# Reading the interface of a ClpS minibinder

The target is the ATP-dependent Clp protease adapter protein ClpS.

Target sequence: MTEVSPSLSPKFAVLTRSGSGKTARPARAGDERDEPLRLPDRSSTALLERQEARTKPPPLYQVLLLNDDFTPMEFVVVVLQKFFMMDLEKATQVMLRVHREGRGVCGVYTRDIAATKVELVSSFARMHQHPLQCVMEEA

Starting binder: QPEEDFFSKGMLDNAEVRARFKEDLVEIAGGDERRMRNLVSFARYFARQSPSPKAEELKEEIIEALERRYRAAQ

Co-folded model of the target and the binder:
Amino acid sequence: MTEVSPSLSPKFAVLTRSGSGKTARPARAGDERDEPLRLPDRSSTALLERQEARTKPPPLYQVLLLNDDFTPMEFVVVVLQKFFMMDLEKATQVMLRVHREGRGVCGVYTRDIAATKVELVSSFARMHQHPLQCVMEEA
Amino acid sequence: QPEEDFFSKGMLDNAEVRARFKEDLVEIAGGDERRMRNLVSFARYFARQSPSPKAEELKEEIIEALERRYRAAQ
């Protein structure tokens, strides 16, 4: 299980939309409301609009490794296991694809998570003195 | 699709899949000493990480095939 798994994003998107109703409400007050007595459950129109906006999916990005002639194949497998939570057989499969096709997809994430993965992998590769390149592109 | 057929979880138990895996690694090495050494290192890493007792046998088969390819290229 990866720490950047999709389970992190949904609730954030649902909760951050449309100005909070701090001035809300409610019905009786009728302060802001010359609309006659509005019960809390009748404010559903505003809730529906916020939910509709919150249900639009953000664009996703794929993270890729690029082939080069100097990074050891073992290191590529280590990166795939460490940062993309792949088991050994899957990581080996992706590594061979990177070698054969010049690039290989490591995962698909929201933009901020993908960018974090790119930075972490790139920093790890440089710390170990390898030129391995990790990039992202809209999926 | 393609990767699943080639590197399924059953590859350690399927002789045709193992043979194809070894052939791919030998082709990648191509008689080059540096690539052979890197692939020997990878084969050892693979065997250390795999829970299958057949992984040690595969490691030895891969190393032997890589060394044979290297000798043939000299």
């Amino acid at each position: 299980m990866t720490e950047v798994s999709p389970s992190l994003s949904p609730k954030f998107a649902v909760l951050t939309r449309s100005g909070s109703g701090k001035t809300a409400r409610p019905a009786r007050a009728g302060d802001e409301r010359d609309e006659p007595l509005r019960l809390p459950d009748r404010s559903s129109t505003a809730l529906l609009e916020r939910q509709e906006a919150r249900t639009k999916p953000p664009p996703l990005y794929q993270v890729l490794l690029l082939n080069d002639d100097f990074t050891p194949m073992e290191f590529v497998v280590v990166v795939l296991q460490k940062f993309f939570m792949m088991d050994l057989e899957k990581a080996t499969q992706v590594m061979l694809r990177v070698h054969r096709e010049g690039r290989g997809v490591c995962g698909v994430y929201t933009r901020d998570i993908a960018a974090t993965k790119v930075e972490l992998v790139s920093s790890f590769a440089r710390m170990h003195q390898h030129p391995l390149q990790c990039v992202m592109e809209e999926a | 699709q393609p990767e699943e057929d080639f590197f399924s979880k059953g590859m350690l138990d399927n002789a045709e899949v193992r043979a194809r895996f070894k052939e791919d690694l030998v082709e990648i090495a191509g008689g080059d000493e540096r690539r052979m050494r890197n692939l020997v290192s990878f084969a050892r890493y693979f065997a250390r990480q795999s829970p299958s007792p057949k992984a040690e046998e595969l490691k030895e088969e891969i190393i032997e095939a890589l060394e044979r390819r290297y000798r043939a290229a000299q």

Every structure and binding outcome here comes from prediction, not measurement.

## The helices around target Met73

Q: Any binding benefit from the binder mutations Ile28Tyr and Phe42Gln?

A: None. They are a large predicted liability against the starting design, which remains the reference. There, binder Ile28 rests against target Met73 and His99, and binder Phe42 against target Val77, Thr92 and Met95. The mutant cannot be placed reliably, perhaps because it disturbs both of these largely nonpolar contacts.

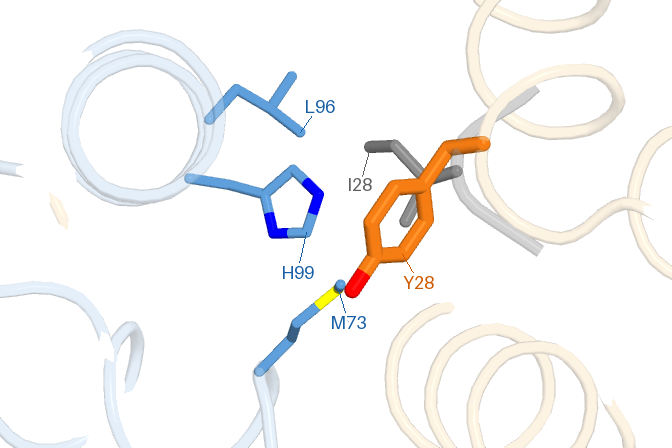
Ile28Tyr laid onto the reference pose, with the old side chain gray, the new one orange, and target Met73, Leu96 and His99 blue. Each close-up shows one of several predicted models, with close polar atoms joined by dashes; a bond that most other predictions lack is treated as absent in the text.

Q: Do Lys9Asn and Ile28His make this a weaker binder?

A: Yes, a far weaker one is predicted, with no dependable pose. Asparagine lacks the charge that pairs binder Lys9 with target Asp87. A polar ring may also suit target Met73 less well than isoleucine does, but the two effects cannot be separated.

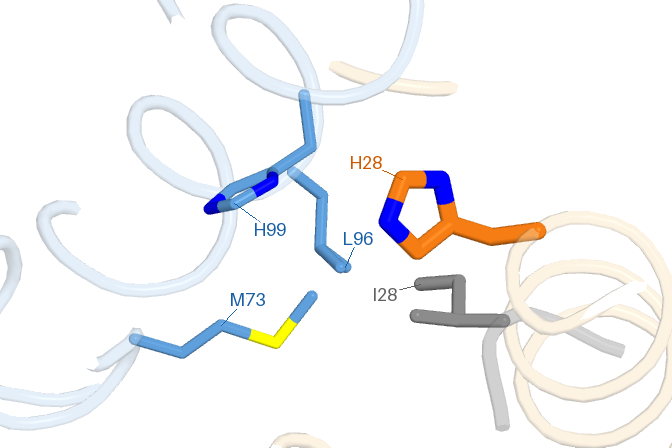
Ile28His with target Met73, Leu96 and His99.

Q: Where does the mutant with Phe42Tyr, Gln49Ile and Ser50Leu stand?

A: Behind the reference in predicted binding. Binder Tyr42 keeps phenylalanine's partners and adds a hydrogen bond to target Thr92, while binder Ile49 and Leu50 both lie against target Leu88. These local contacts do not explain the decline, though the binder's N-terminal loop does lose its packing against target Gln93 and Glu89.

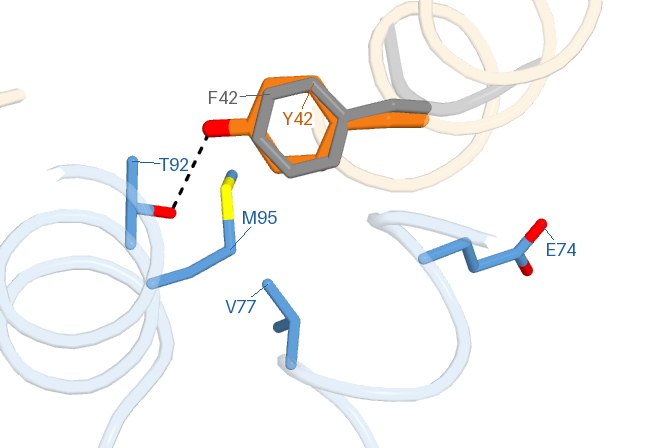
Phe42Tyr with target Glu74, Val77, Thr92 and Met95.

## The face toward target Glu74, Leu88 and Leu96

Q: Should I worry about Lys9Leu, Phe42Ile and Tyr45Phe?

A: Yes, binding is predicted to worsen sharply, and no reliable complex emerges. The mutations remove the charge facing target Asp87, the ring against target Met95, and the hydroxyl that bonds to target Gln81. Any of these losses could contribute.

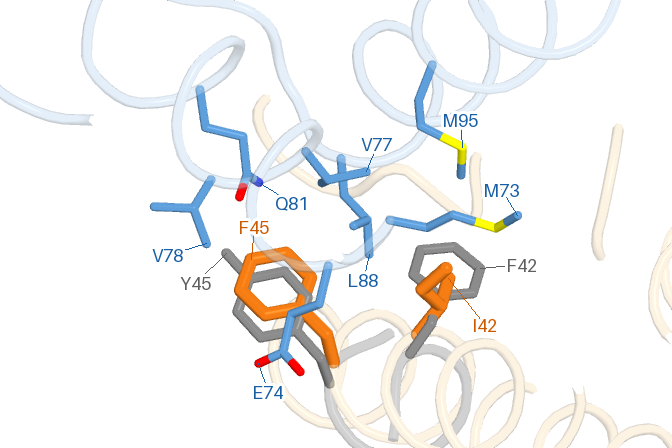
Tyr45Phe and Phe42Ile laid onto the reference pose, near target Glu74, Val77, Gln81 and Met95.

Q: Is anything gained from Ser41Leu, Phe46Ala and Ser50Met?

A: No, predicted binding falls steeply. The mutant's placement is uncertain, so only the old contacts offer clues. Leucine cannot reproduce the hydrogen bond from binder Ser41 to target Glu74, and alanine offers much less surface than binder Phe46 presents to target Leu88.

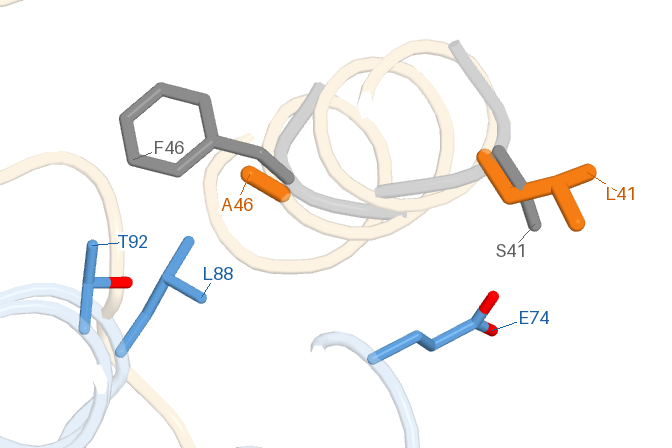
Phe46Ala and Ser41Leu laid onto the reference pose, with target Glu74, Leu88 and Thr92.

Q: Might Phe21Lys, Leu25Asp and Ser50Lys weaken binding?

A: The mutant is predicted to be about equivalent, and the reference stays. Binder Phe21's packing against target Thr92 and Leu96 disappears, and none of the new charges finds a lasting partner. The binder shifts and gains contacts with target Asp69 and Phe70, which may compensate.

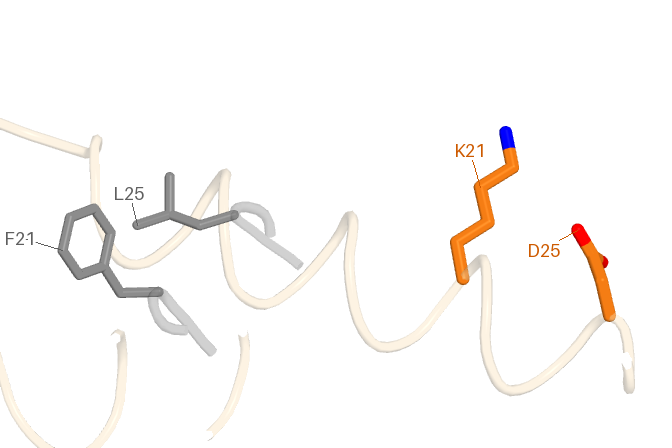
Phe21Lys and Leu25Asp, with the old binder laid onto the new pose and no target residue close enough to draw.

## The N-terminal loop near target Arg97

Q: How do Glu3Gln, Leu25Val and Phe46Lys compare with the reference?

A: They fall far behind in predicted binding, without a trustworthy pose. Glutamine gives up the charge behind binder Glu3's salt bridge to target Arg97. Valine shortens a side chain that only grazes target Leu96, and lysine replaces the ring against target Leu88. No single mutation can be blamed.

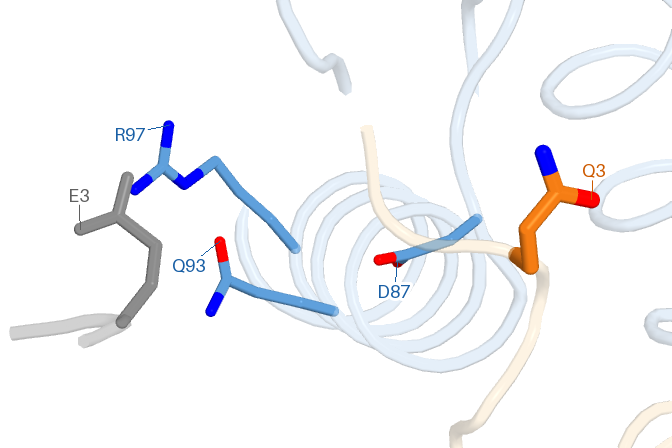
Glu3Gln laid onto the reference pose, with target Asp87, Gln93 and Arg97.

Q: Should I be concerned about Glu3Asp and Phe6Tyr?

A: No, they are predicted to enhance binding greatly, and this mutant becomes the reference. Binder Asp3 only brushes target Arg97, giving up glutamate's salt bridge and its contacts with target Gln93. Binder Tyr6 lightly meets target Leu96 and Arg100, where phenylalanine had no regular partner.

The pose shifts, and binder Glu4 forms a salt bridge with target Arg100. Since the mutated residues touch so little, the benefit may come from this repositioning.

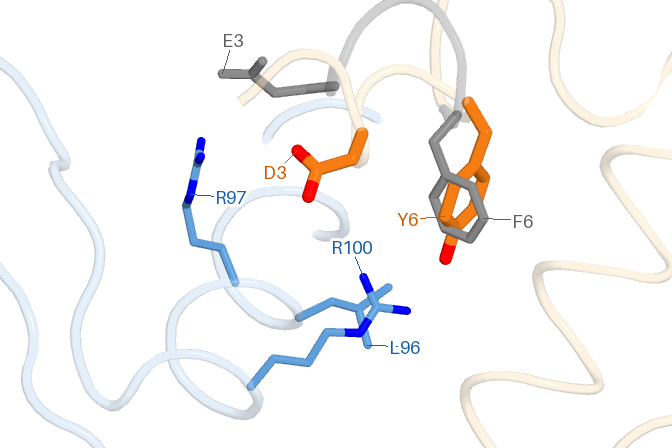
Glu3Asp and Phe6Tyr near target Leu96, Arg97 and Arg100, with the old binder laid onto the new pose.

## Along the second helix

Q: Any binding benefit from Arg34Asn, Arg48Glu and Ser50Arg?

A: None. Together they are a predicted liability. In a shifted pose, binder Arg50 gains a salt bridge to target Glu89, but binder position 48 loses one to target Glu74, and position 34 stays marginal. Reversing a charge beside that target glutamate plausibly costs more than the new pairing returns.

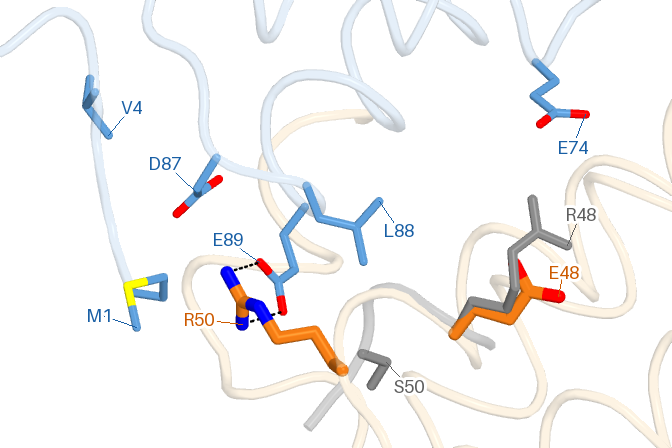
Ser50Arg and Arg48Glu with target Glu74, Asp87, Leu88 and Glu89.

Q: Would Asp5Ser, Leu39Tyr and Gln49Trp give a weaker binder?

A: Yes, much weaker, as modelled. Binder Tyr39 keeps leucine's contact with target Met73 and adds a hydrogen bond to target His99. However, binder Trp49 only skims target Leu88, binder Ser5 has no stable partner, and the salt bridge to target Arg100 disappears as the binder moves. The added bulk may displace other contacts.

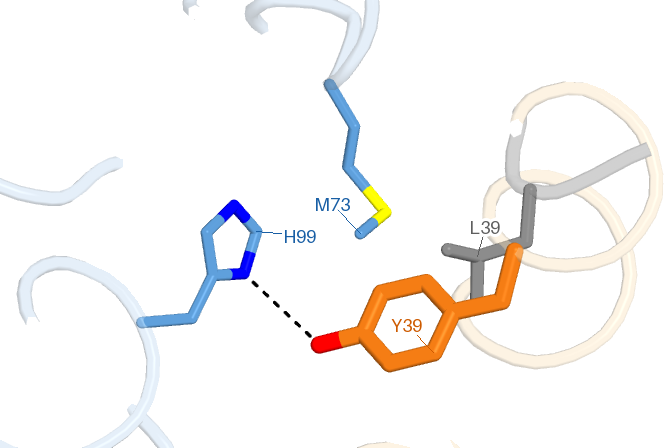
Leu39Tyr with target Met73 and His99.

Q: Where do Tyr6Glu, Tyr45Ser and Ser50Asp leave the binder?

A: Far behind the reference in the prediction, with no reliable placement. Serine is probably too small to replace binder Tyr45, which covers target Glu74 and Val78 and hydrogen-bonds to target Gln81. Binder Asp50 might also be repelled by the acidic residues flanking target Leu88.

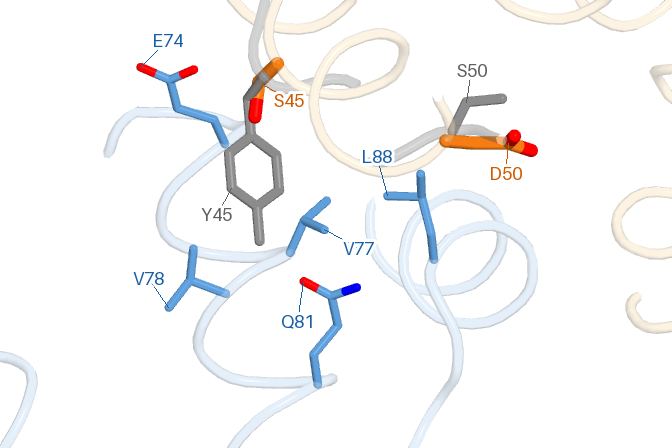
Tyr45Ser and Ser50Asp with target Glu74, Val77, Val78, Gln81 and Leu88.

## The loop and the central aromatic residues

Q: Are Glu4Trp, Phe7Met and Phe42His cause for worry?

A: Yes, binding is predicted to worsen greatly, and the new contacts cannot be read with confidence. Tryptophan cannot keep binder Glu4's salt bridge to target Arg100. Methionine replaces a ring spanning target Glu89, Thr92, Gln93 and Leu96, and histidine may be too polar for the patch at target Val77 and Met95.

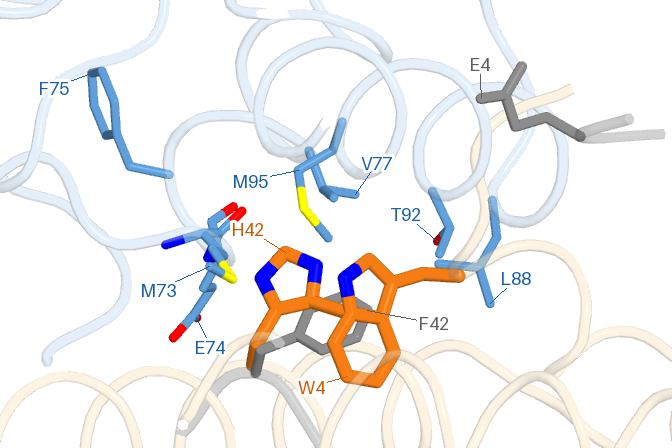
Phe42His and Glu4Trp laid onto the reference pose, with target residues including Met73, Val77, Thr92 and Met95.

Q: Does binding benefit from Phe7Leu, Ser8Thr and Ser50Arg?

A: Yes, a benefit is predicted, and all three enter the reference. Binder Leu7 retains the packing against target Glu89, Thr92 and Gln93, while binder Thr8 makes only a glancing contact. Binder Arg50 pairs with target Glu89, and binder Tyr6 settles against target Gln93, although the bridge to target Arg100 is lost. Ser50Arg also appears in an earlier, poorer mutant, so its salt bridge alone does not guarantee a gain.

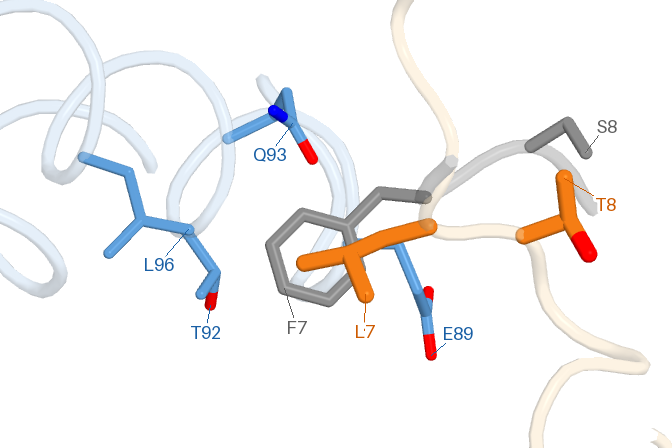
Phe7Leu and Ser8Thr with target Glu89, Thr92, Gln93 and Leu96.

Q: Do Pro2Ser, Leu39Ala and Tyr45Trp make the binder weaker?

A: It is predicted to be stronger, in fact, and becomes the reference. Binder Trp45 stays against target Glu74, trading tyrosine's contacts with target Val78 and Gln81 for packing against target Val77 and Leu88. Binder Ser2 makes no lasting contact.

Binder Ala39 largely withdraws from target Met73, while binder Leu25 now reaches target Met73 and Leu96. A broader ring at one site and less bulk at another may let the helices sit better, though neither effect is isolated.

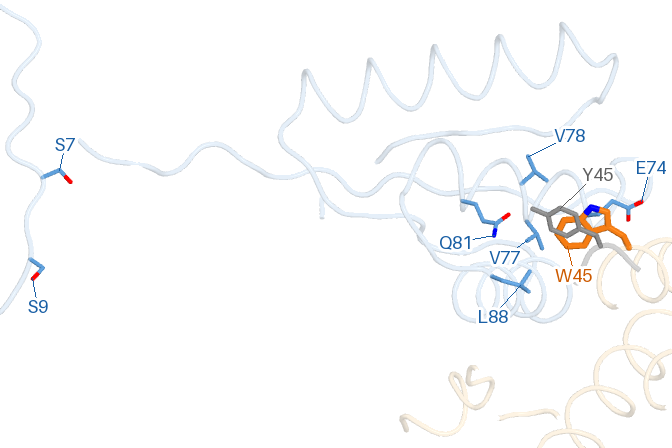
Tyr45Trp with target Glu74, Val77, Val78, Gln81 and Leu88.

## The charged edges and the surface between them

Q: Where does the mutant with Glu4Asp, Arg34Leu and Phe46Lys stand?

A: About level with the reference in predicted binding, so it is not carried forward. Binder Asp4 gains bonds to target Gln93 and Arg97 but sits near the like charge of target Glu101. Binder Leu34 preserves arginine's packing against target Asp69 and Phe70.

Binder Lys46 still lies along target Leu88 and Thr92 and adds a salt bridge to target Glu89. In this setting, its long hydrocarbon stem apparently substitutes for the ring.

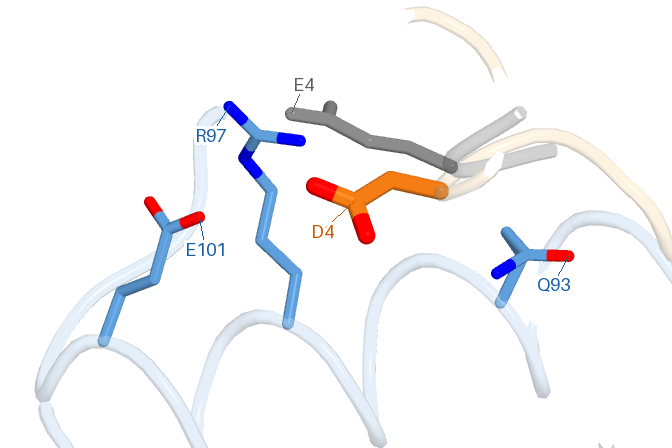
Glu4Asp with target Gln93, Arg97 and Glu101.

Q: Should I worry about Asp5Asn, Arg34Val and Phe46Thr?

A: Yes, binding is predicted to worsen. Binder position 5 loses its salt bridge to target Lys90, and the loop's backbone bonds to target Gln93 break as the pose changes. Binder Val34 hardly reaches target Asp69, and binder Thr46 leaves target Leu88 and Thr92. These short, branched side chains may lack the necessary reach.

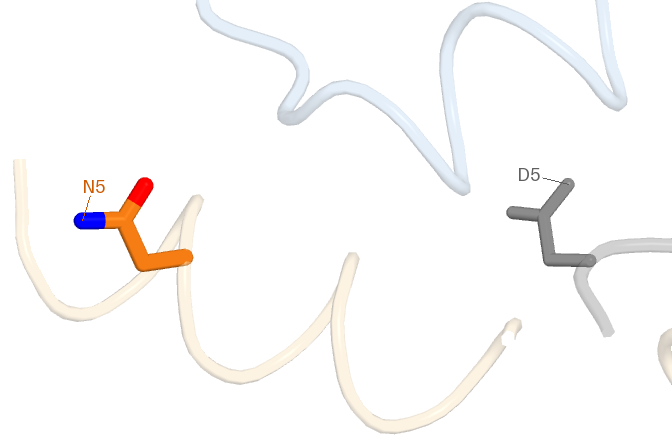
Asp5Asn, with the old binder laid onto the new pose and no target residue near enough to show.

Q: Any benefit from Thr8Ser, Asn14Ser and Arg35Lys?

A: No benefit and no harm are predicted, so the reference stands. Binder positions 8 and 14 have little or no target contact either way. Binder Lys35 fails to keep arginine's salt bridge to target Asp69, suggesting that this pairing contributes little.

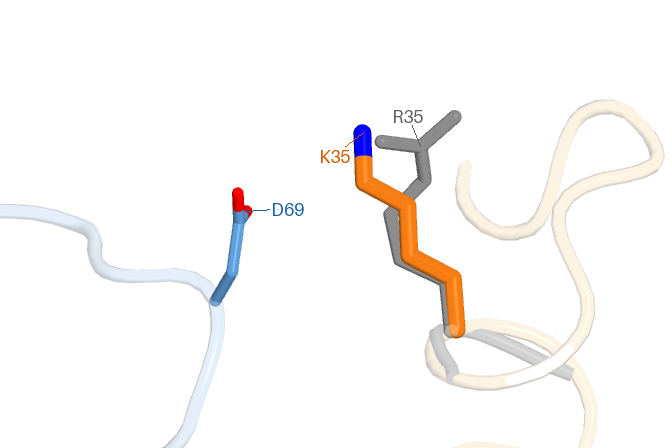
Arg35Lys with target Asp69.

Q: Would Asp5Gln and Phe42Thr weaken binding?

A: Yes, the predicted loss is large. Binder Thr42 still meets target Met73 and hydrogen-bonds to target Glu74, but lacks the ring's contacts with target Thr92 and Met95. Binder Gln5 drops the salt bridge to target Lys90, and the loop loses further contacts as the binder shifts. A new hydrogen bond seems poor compensation for these losses.

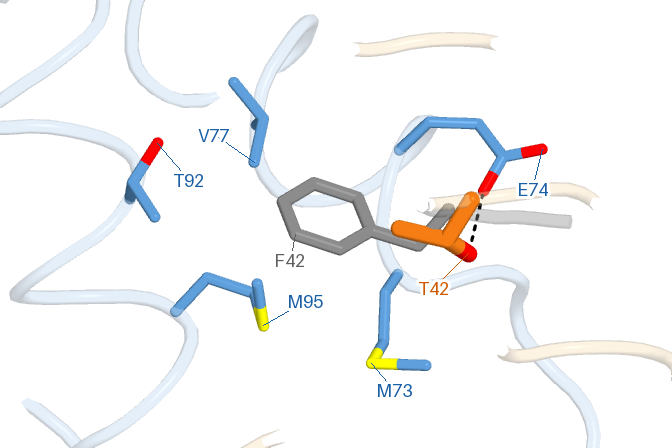
Phe42Thr with target Met73, Glu74, Val77, Thr92 and Met95.

## The whole interface

The best design in the series carries Pro2Ser, Glu3Asp, Phe6Tyr, Phe7Leu, Ser8Thr, Leu39Ala, Tyr45Trp and Ser50Arg. It is predicted to bind far better than the start, with a confidently modelled interface.

Final binder: QSDEDYLTKGMLDNAEVRARFKEDLVEIAGGDERRMRNAVSFARWFARQRPSPKAEELKEEIIEALERRYRAAQ

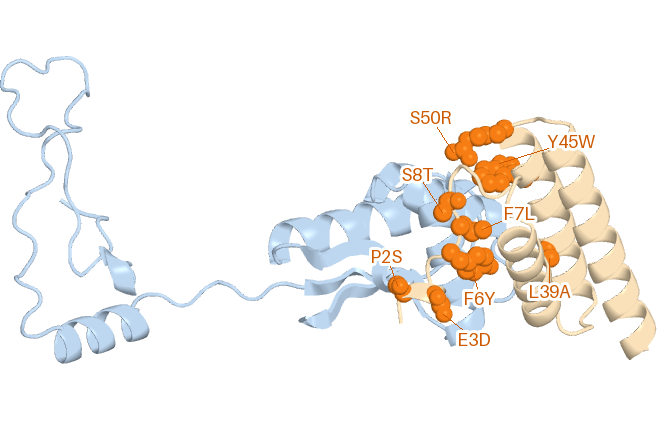
The final complex, with the target pale blue, the binder pale orange, and side chains that differ from the start as orange spheres.

The predictions favor nonpolar coverage of target Met73, Val77, Leu88, Thr92, Met95 and Leu96. On the binder, that means Ile28, Phe42, a large aromatic such as Trp45, and a side chain at 46 long enough to reach target Leu88. Alanine suffices at binder position 39, with Leu25 also covering target Met73.

Around this core, the favored binder holds target Gln93 through Tyr6 and Leu7, including backbone hydrogen bonds. Its charges complement the target's: binder Asp5 and Asp24 face target Lys90 and Arg100, while binder Lys9 and Arg50 meet the acidic patch of target Asp87 and Glu89. Binder positions 21 and 35 appear more tolerant of change.

Because the mutations come in groups, each preference is an inference. Within that limit, the predictions favor a binder that avoids replacing Phe42, putting rings at 28 or 39, using small side chains at 45 or 46, neutralizing Asp5, or placing acids at 48 or 50.